# Nanobody design against UPF0284 protein YN1551_0030

A proline, set between a serine and a threonine in a surface loop, marks this site on UPF0284 protein YN1551_0030 from Saccharolobus islandicus. The binder is a 121-residue nanobody. All structures and binding effects here come from computation, not measurement.

Target sequence: MIKEYYGAETFILNKDFAYILVIGTTDVSLIPGLTIAGATPELTHFTPAADAEYVLLGKCKSINTIPVSPTGIPTPALLTRASLSFINPLKIVVNAGSRILPKIPYIDLQGEPGKDIRKQALSMEKVNNIMENSIKLGEELSNEYELIMIGESIPAGTTTAMATLLALGYDAMDKVSSASPDNPKELKRKVVEEALRNLPTDSLQRLAKVSDPVLLGVAGTSLGFKGKILLAGGTQMTAAAAIINEFDKNKLKDITIGTTKWIVEDKFADMLSLAKQVGVKVLASMLDLSISAYEGIRAYEKGYVKEGVGAGGSAIMALVRGVSNNTLVRKIDELYSELVGSNNLHI

Starting nanobody: QVQLVETGGGLVQPGGSLRLSCTASGFTFSDYAMNWVRQAPGKGLEWLSGISYSGGSTSYADSVKGRFTISRDNAKNTLYLQMNSLQPDDTAVYFCARESPYWSDTYFDYWGQGTQVTVSS

Predicted complex (target, then binder):
């Protein structure tokens, strides 16, 4: 049920761990043609707060319901909550720079929402705040844990991840999907190419220009933590690993990316190539959702959503503890049935 | 090379009906949820209706619920919108849109060119 790449091992994952969910927003999500689905761009800013609330509480406070597509495909936070229900780890929400703050306790990194990367994503002051405070968080977690899992929620985070990888010298162009109605790959490429003009030579200044608060928060927490780290995500976590490697060449030996099969099998993104370039190990959950009673859940098998909020990593953590695929799917369906009842979805 | 082509627009009197079609090519149509979106003169985009990849689930905006019916024929790679009880406020360009697999970044990744619907006496 777990596939291993580049020397990744599962036996270290049976330890007690904390789950760290880093949230934020970026104005890249507001660029015309990148988000135009029936909801206003402002509602996109609610997704990180809603995901965090759902993972912790099993309900949202910032919006009336969890994020769901018009056709009933839910946020990956539903998968994360289902998996973590069998483990019940300490869950910590970390605000790296979200426009909408979750209505639950969180650690504040004193960052800011990411601005448009074509100009300047973050001020150096806020970059320094995020890095210093997240490193300190990682150091404090080292006192109580030998293992942490770190997830993310940030809309448009694949665009900023691509820009970050390119700014650090990795071959990342065209390894993510595009979203423009007229020429979707052309819009994303154009945004990233413009962002990469006139890069400073200093690595931290490059990150201030083109990154996002969540990538920095994930990287800084990892840099401060003295144990083993499961970076729970997809392409965005290869960018986080690249930042970590930039500031500590020996850190990646303690880091594994935990993702979903839908990420490693994605023909329009090449996460394994990026992981190989960065030198980071990968585990993929082979969780089979085809047996779900709900079309909205089975849509993941068609490549919808793929990853987010630690869905792959949390499934890996449950699977290594002996939770079966059937048990995970039953829990997912239970949570989804609550969503269908609340949202009046016609399934 | 993904293509979506809408047809079936035109001029219709208030209370009339039209059926829009959207023919898809360049991708496996039956793997994607599909949507209809419109843009009235001088206004923004308005989501109207969505249908799951199998056709088993549908949803509608309140403004069209009960009057419009979304459907699909996966064997013909075609999406439909049956529009009944049309009113002047339904005058718009109507777009077929493919739902993005990365919904958290973008809801719709490919669009047709649109077809004009004009409701006028």
């Amino acid at each position: 049920m777990i596939k291993e790449y580049y020397g990744a091992e599962t036996f270290i994952l049976n330890k007690d761990f904390a789950y760290i969910l880093v949230i934020g927003t970026t104005d890249v999500s507001l660029i015309p043609g990148l988000t135009i689905a029936g909801a206003t761009p402002e509602l996109t800013h609610f997704t990180p707060a809603a995901d965090a609330e759902y993972v912790l509480l099993g309900k949202c406070k910032s919006i009336n319901t969890i994020p769901v597509s018009p056709t009933g495909i839910p946020t990956p936070a539903l998968l994360t909550r289902a998996s973590l229900s069998f483990i019940n780890p300490l869950k910590i929400v970390v605000n790296a720079g979200s426009r909408i703050l979750p209505k639950i306790p969180y650690i504040d990194l004193q960052g800011e929402p990411g601005k448009d990367i074509r100009k300047q994503a973050l001020s150096m002051e806020k970059v320094n705040n995020i890095m210093e405070n997240s490193i300190k968080l990682g150091e404090e977690l080292s006192n109580e844990y030998e293992l942490i899992m770190i997830g993310e929620s940030i809309p448009a985070g694949t665009t900023t991840a691509m820009a970050t990888l390119l700014a650090l010298g990795y071959d990342a162009m065209d390894k993510v999907s595009s979203a423009s109605p007229d020429n979707p790959k052309e819009l994303k490429r154009k945004v990233v190419e413009e962002a990469l003009r006139n890069l400073p030579t200093d690595s931290l200044q490059r990150l201030a220009k083109v990154s996002d608060p969540v990538l920095l928060g994930v990287a800084g927490t990892s840099l401060g933590f003295k144990g083993k780290i499961l970076l729970a995500g997809g392409t965005q976590m290869t960018a986080a690993a690249a930042i970590i490697n930039e500031f500590d060449k020996n850190k990646l030996k303690d880091i594994t990316i935990g993702t979903t099969k839908w990420i490693v099998e994605d023909k329009f993104a090449d996460m394994l190539s990026l992981a190989k370039q960065v030198g980071v190990k990968v585990l993929a959950s082979m969780l089979d959702l085809s047996i779900s009673a709900y079309e909205g859940i089975r849509a993941y098998e068609k490549g919808y959503v793929k990853e987010g909020v630690g869905a792959g990593g949390s499934a890996i953590m449950a699977l290594v503890r002996g939770v079966s695929n059937n048990t995970l799917v039953r829990k997912i369906d239970e949570l989804y049935s609550e969503l269908v009842g609340s949202n009046n979805l016609h399934i | 090379q993904v293509q979506l082509v809408e047809t079936g627009g035109g001029l219709v009197q208030p209370g009339g009906s039209l059926r829009l079609s959207c023919t898809a090519s360049g991708f496996t149509f039956s793997d994607y949820a599909m949507n209809w979106v419109r843009q009235a003169p001088g206004k923004g985009l308005e989501w109207l209706s969505g249908i799951s990849y199998s056709g088993g689930s549908t949803s509608y905006a309140d403004s069209v619920k009960g009057r419009f019916t979304i459907s699909r024929d996966n064997a013909k790679n075609t999406l439909y919108l049956q529009m009944n009880s049309l009113q002047p406020d339904d005058t718009a360009v109507y777009f077929c849109a493919r739902e993005s697999p990365y919904w958290s970044d973008t809801y719709f990744d490919y669009w047709g060119q649109g077809t004009q619907v004009t409701v006028s006496s």

Numbering runs sequentially along each chain and follows no antibody scheme. Every substitution is in the binder, and each step builds on the running best.

## CDR3 and the neighbouring target loops

Step 1 makes P101G/S104R/Y107A, and the predicted outcome for target engagement is an improvement. The starting nanobody has no reliable placement, whereas this one settles on the target. R104 forms a salt bridge with target D51 and a hydrogen bond to target T47, A107 rests against target T35 and I36, and G101 makes only glancing contact. Charge pairing, backbone freedom or reduced bulk could each contribute, and all three substitutions carry forward.

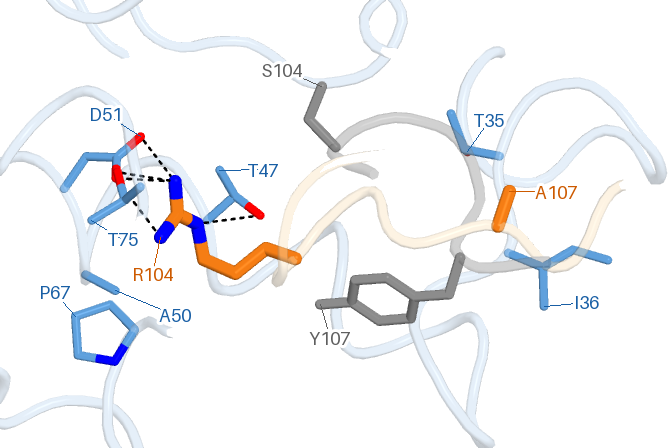
S104R/Y107A near target I36, T47 and D51, with the old binder overlaid on the new pose, old side chains gray, new ones orange and target residues blue. In every panel, a dashed line is a polar contact in that particular model; only those that persist from model to model count as bonds in the text.

With T106S in place at step 2, predicted binding is about the same as for the running best. T106 only brushes target I36, S69 and P70, and serine still brushes I36, so the lost methyl group appears to do little. T106 stays.

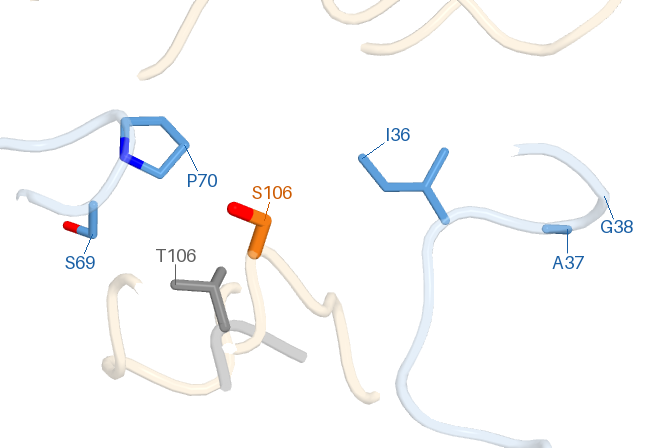
T106S beside target I36, S69 and P70.

Carrying G101Y at step 3, the binder forms an interaction predicted to match that of the running best. Where glycine hardly makes contact, tyrosine lies against target G303 and Y304, and its backbone pairs with that of target V305. The pose shifts, however, and binder Y32 loses target P181 and D182, which may cancel the gain. G101 stays.

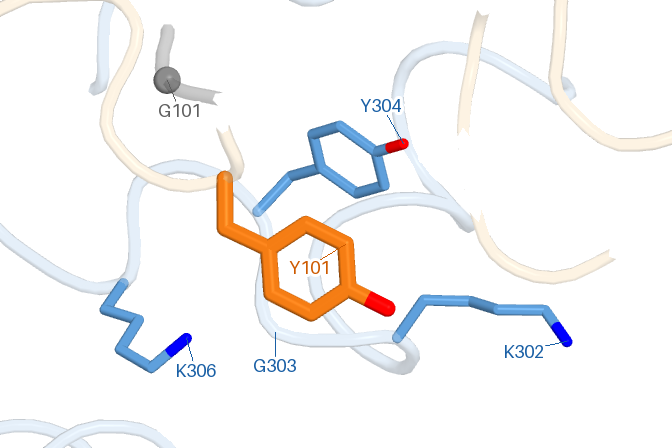
G101Y near target G303 and Y304, with the old binder overlaid on the new pose.

## CDR2 and the helix at target E295

The S57V variant of step 4, set against the running best, is computed to be an equivalent binder. Valine turns a light touch on target E295 into packing, but binder R104 loses its salt bridge to target D51. The trade seems even, and S57 stays.

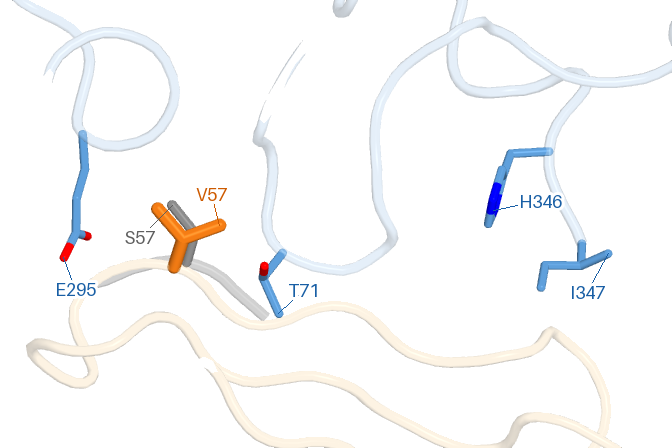
S57V among target T71, E295, H346 and I347.

## The middle of CDR3 and its surroundings

Step 5 makes R104S/A107P, with no predicted change in engagement. Serine gives up arginine's bonds to target T47 and D51, and proline loses alanine's packing on target T35 and I36. In the shifted pose, binder D109 gains a hydrogen bond to target S180, but the contacts do not explain why the losses cost so little. Neither substitution is kept.

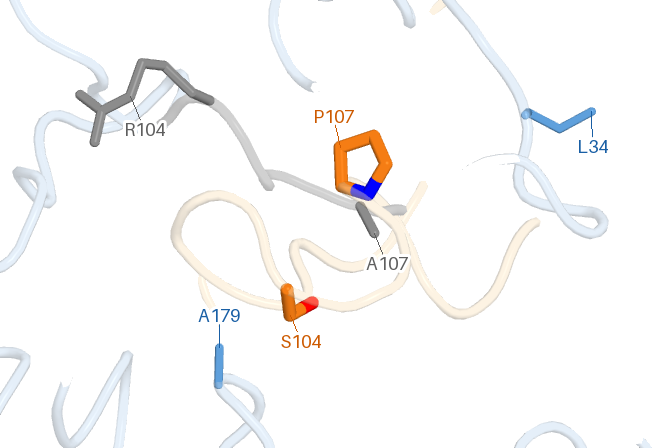
R104S/A107P near target L34 and A179, with the old binder overlaid on the new pose.

With S59Y/W103R/R104D in place at step 6, modelled binding is stronger than for the running best. Y59 trades serine's hydrogen bond to the target P70 backbone for one to the T71 backbone, and also leans on T71. As the pose moves, position 103 leaves a largely nonpolar patch around target P67, and the arginine forms a salt bridge with target E152. D104 hydrogen-bonds to the backbone of target A156.

Binder Y102 now reaches target P67, so the loop plausibly gains polar anchors while keeping an aromatic ring on that patch. All three substitutions carry forward and share the credit.

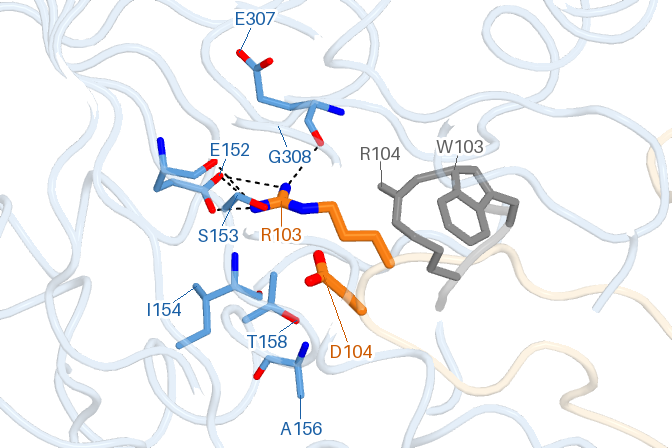
W103R/R104D near target E152, A156 and T158, with the old binder overlaid on the new pose.

Carrying G101Y/Y102W/A107L at step 7, the binder is expected to match the running best. Y101 adds hydrogen bonds to the backbone of target P74 and T75, W102 bonds to target T47 in place of T75, and L107 reaches target T40 and P70. Binder S100, R103 and F108 each lose a contact, suggesting that the added bulk only redistributes the interface. The set is dropped.

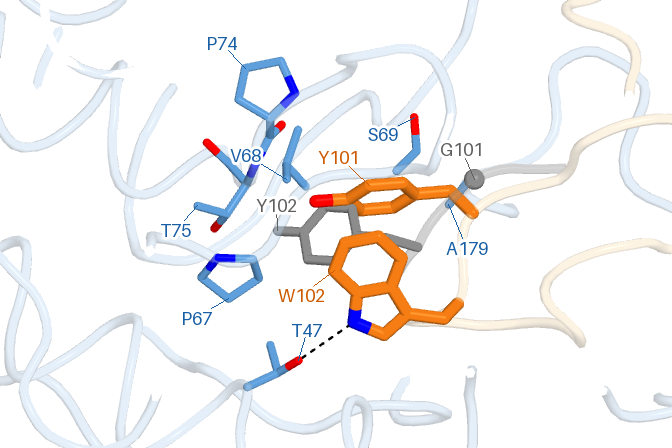
G101Y/Y102W among target T47, P67, P74 and T75.

The S52T/Y102W/D105T variant of step 8 is a stronger predicted binder than the running best. T52 preserves serine's hydrogen bond to target E295. W102 keeps most of tyrosine's packing, extends it to target S69 and P74, and bonds to the backbone of target I73. T105 gives up aspartate's contacts with target S178 and P184. The broader indole may suit this proline-rich loop, though no variant isolates it. All three carry forward.

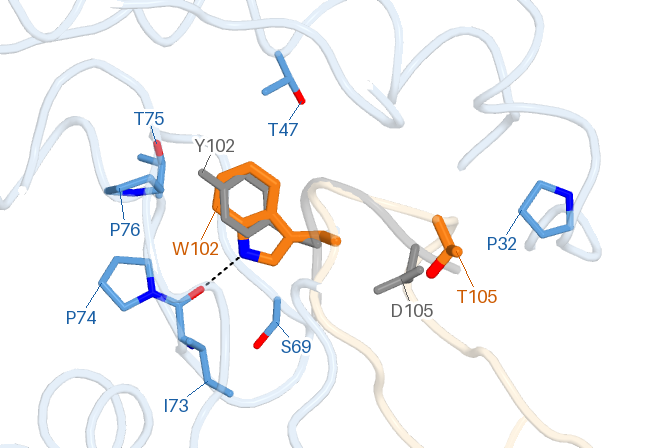
Y102W/D105T with target S69, I73, P74 and P76.

## The flanks of CDR3

Step 9 makes A107L, and computed engagement is unchanged. Alanine grazes target I36, while leucine reaches target G38 and P70. Binder Y32 and L45 lose packing elsewhere, perhaps offsetting that reach. A107 stays.

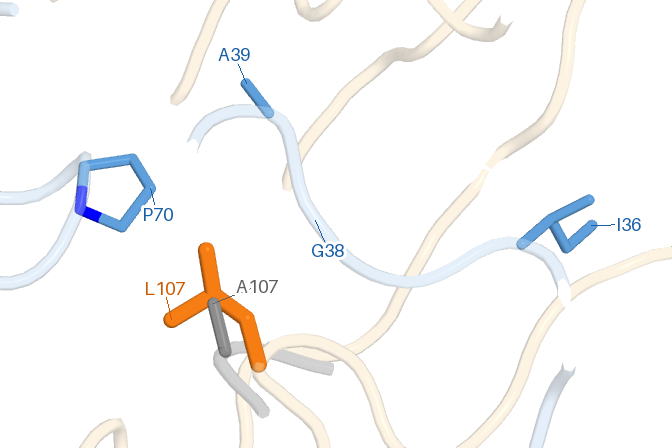
A107L beside target I36, G38 and P70.

With T106G in place at step 10, predicted binding is level with the running best. Glycine loses threonine's contact with target G33, while binder W47 and F108 gain contacts at target A37 and A39. As with serine earlier, the result suggests that the threonine is dispensable. The substitution is not adopted in this step.

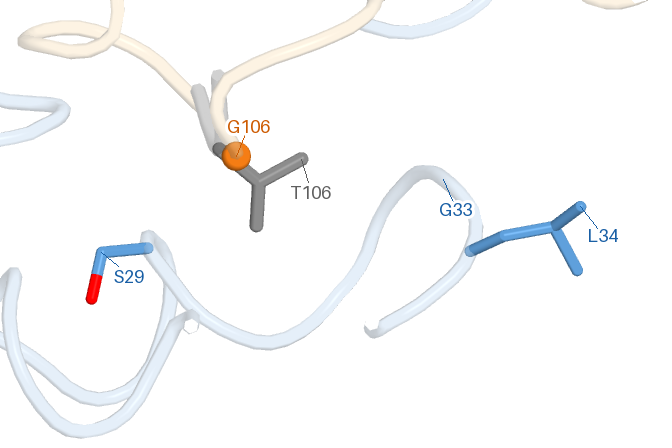
T106G near target S29, G33 and L34.

Carrying S30D/G101Y at step 11, the binder forms a weaker modelled interaction than the running best. D30 only just reaches target K302, where serine had no lasting contact. Y101 fits against target S69, A179 and V305, but binder W102 loses its bond to target I73 and binder W47 comes off target P70. Either the new charge or crowding in CDR3 could be responsible, and the pair is dropped.

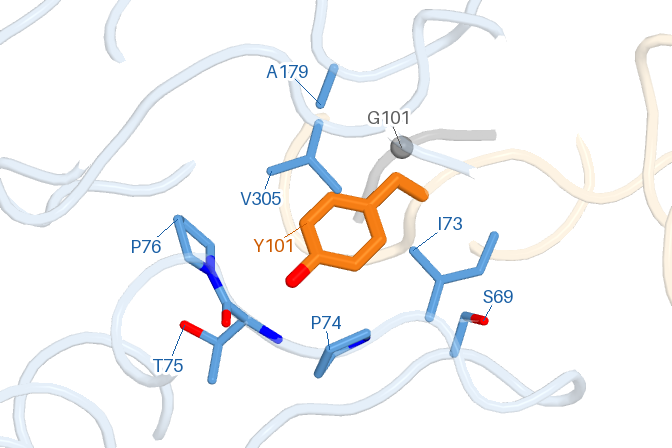
G101Y among target S69, T75, A179 and V305.

The S100G/G101Y/T106G variant of step 12 is predicted to bind slightly more strongly than the running best. G100, like serine, skims target S180 and Y304. Y101 adds packing against target A179 and V305, and G106 lets go of target G33. Binder W102 moves its hydrogen bond from target I73 to T47. Since Y101 brings no gain in earlier backgrounds, the glycines may help the loop accommodate it. All three carry forward.

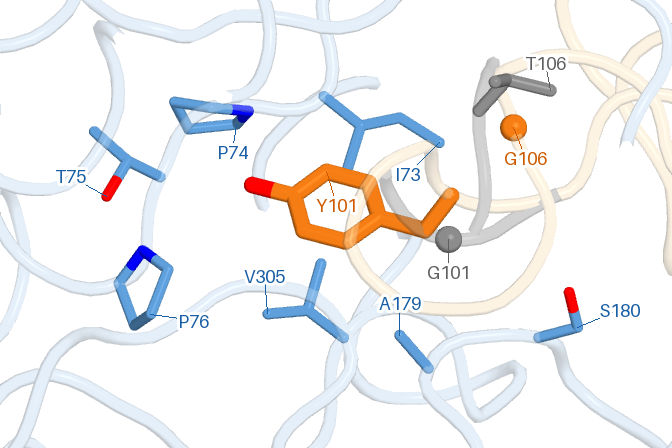
G101Y/T106G with target P74, A179, S180 and V305.

Step 13 makes D109N, and the predicted outcome is no change. Asparagine removes a negative charge close to target D182 and hydrogen-bonds to target S180. That chemistry looks favorable, and the contacts leave the flat result unexplained. D109 stays.

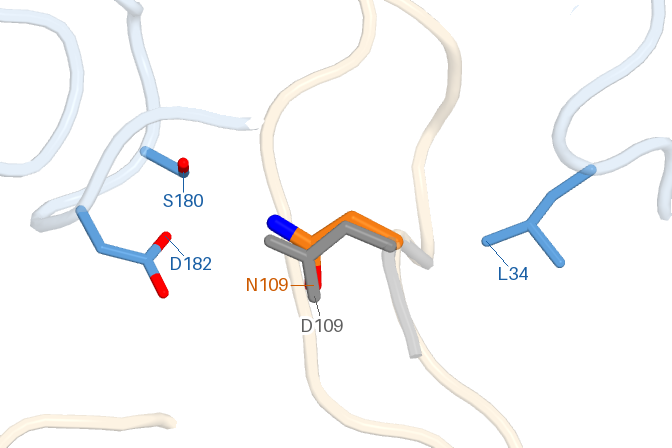
D109N beside target S180 and D182.

## Around target P70 and T71

With T52S/Y59S/A107Y in place at step 14, predicted binding is far weaker than for the running best. The nanobody can no longer be placed reliably. Beforehand, T52 bonds to target E295, Y59 covers target T71 and A107 sits against target A39. Both serines occur in earlier designs with a defined pose, whereas Y107 occurs otherwise only in the unplaced start. Its bulk is therefore the leading suspect, though it is not tested alone. The set is dropped.

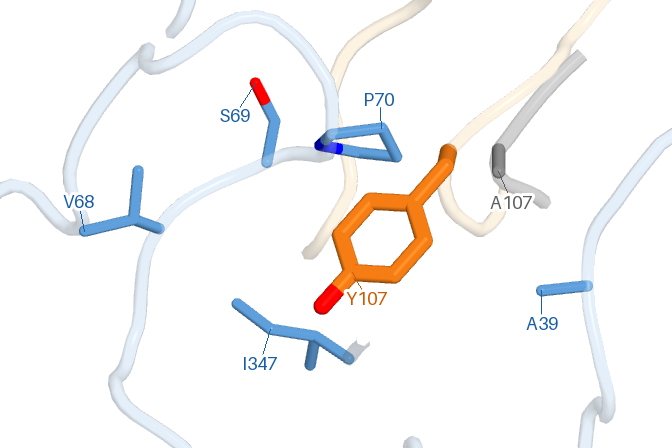
A107Y near target A39, S69 and P70.

Carrying E99N at step 15, the binder forms a far weaker predicted interaction than the running best, with no dependable pose. E99 hydrogen-bonds to target S69 and T71 and lies against P70 and T71, while its backbone bonds to target Y304. The shorter, neutral asparagine probably cannot span that loop as the carboxylate does. E99 stays.

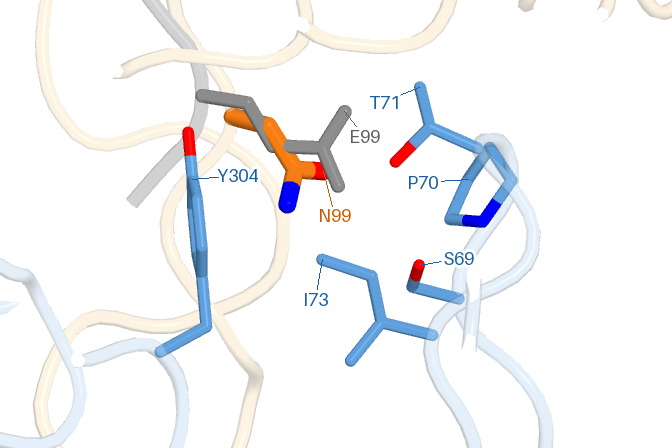
E99N among target S69, P70, T71 and Y304.

## The interface as a whole

The best design overall comes from step 12. It is predicted to bind far better than the start, with moderate confidence in the modelled interface.

Final nanobody: QVQLVETGGGLVQPGGSLRLSCTASGFTFSDYAMNWVRQAPGKGLEWLSGITYSGGSTYYADSVKGRFTISRDNAKNTLYLQMNSLQPDDTAVYFCAREGYWRDTGAFDYWGQGTQVTVSS

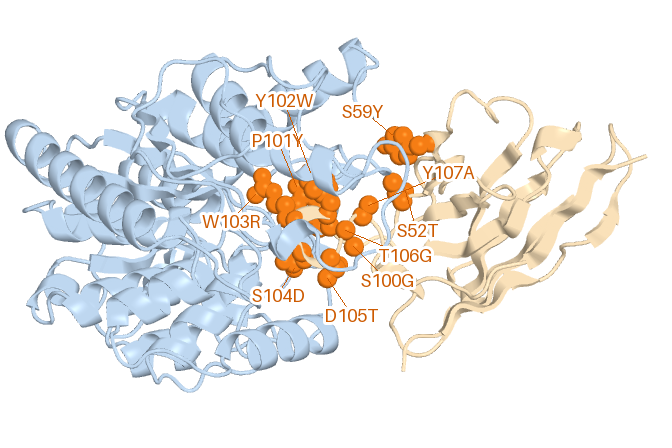
The final complex, with the target pale blue, the binder pale orange and side chains that differ from the start as orange spheres.

The predictions favor a binder that surrounds the target loop from P67 to T71. Glutamate at binder position 99 has the clearest support, from a single substitution. Around it, aromatic binder residues cover the loop: W102 on target P67 to S69, W47 and F108 on target P70, and Y59 on target T71.

Polar partners complete the modelled site, though their separate contributions are untested. Arginine at binder position 103 finds an acidic target residue, first E152 and finally D51, and aspartate at 104 bonds to target S178 and A179. Small hydroxyl residues at binder positions 52 and 54 meet target E295, while binder D31 and R98 pair with target K302 and D182.

The predictions also favor a compact CDR3 flank, with a small residue at 106 and alanine at 107, where leucine is tolerated without gain. Tyrosine at 101 accompanies a slight gain only alongside glycines at 100 and 106. They argue against asparagine at 99, against pairing S30D with G101Y, and against combining tyrosine at 107 with serines at 52 and 59.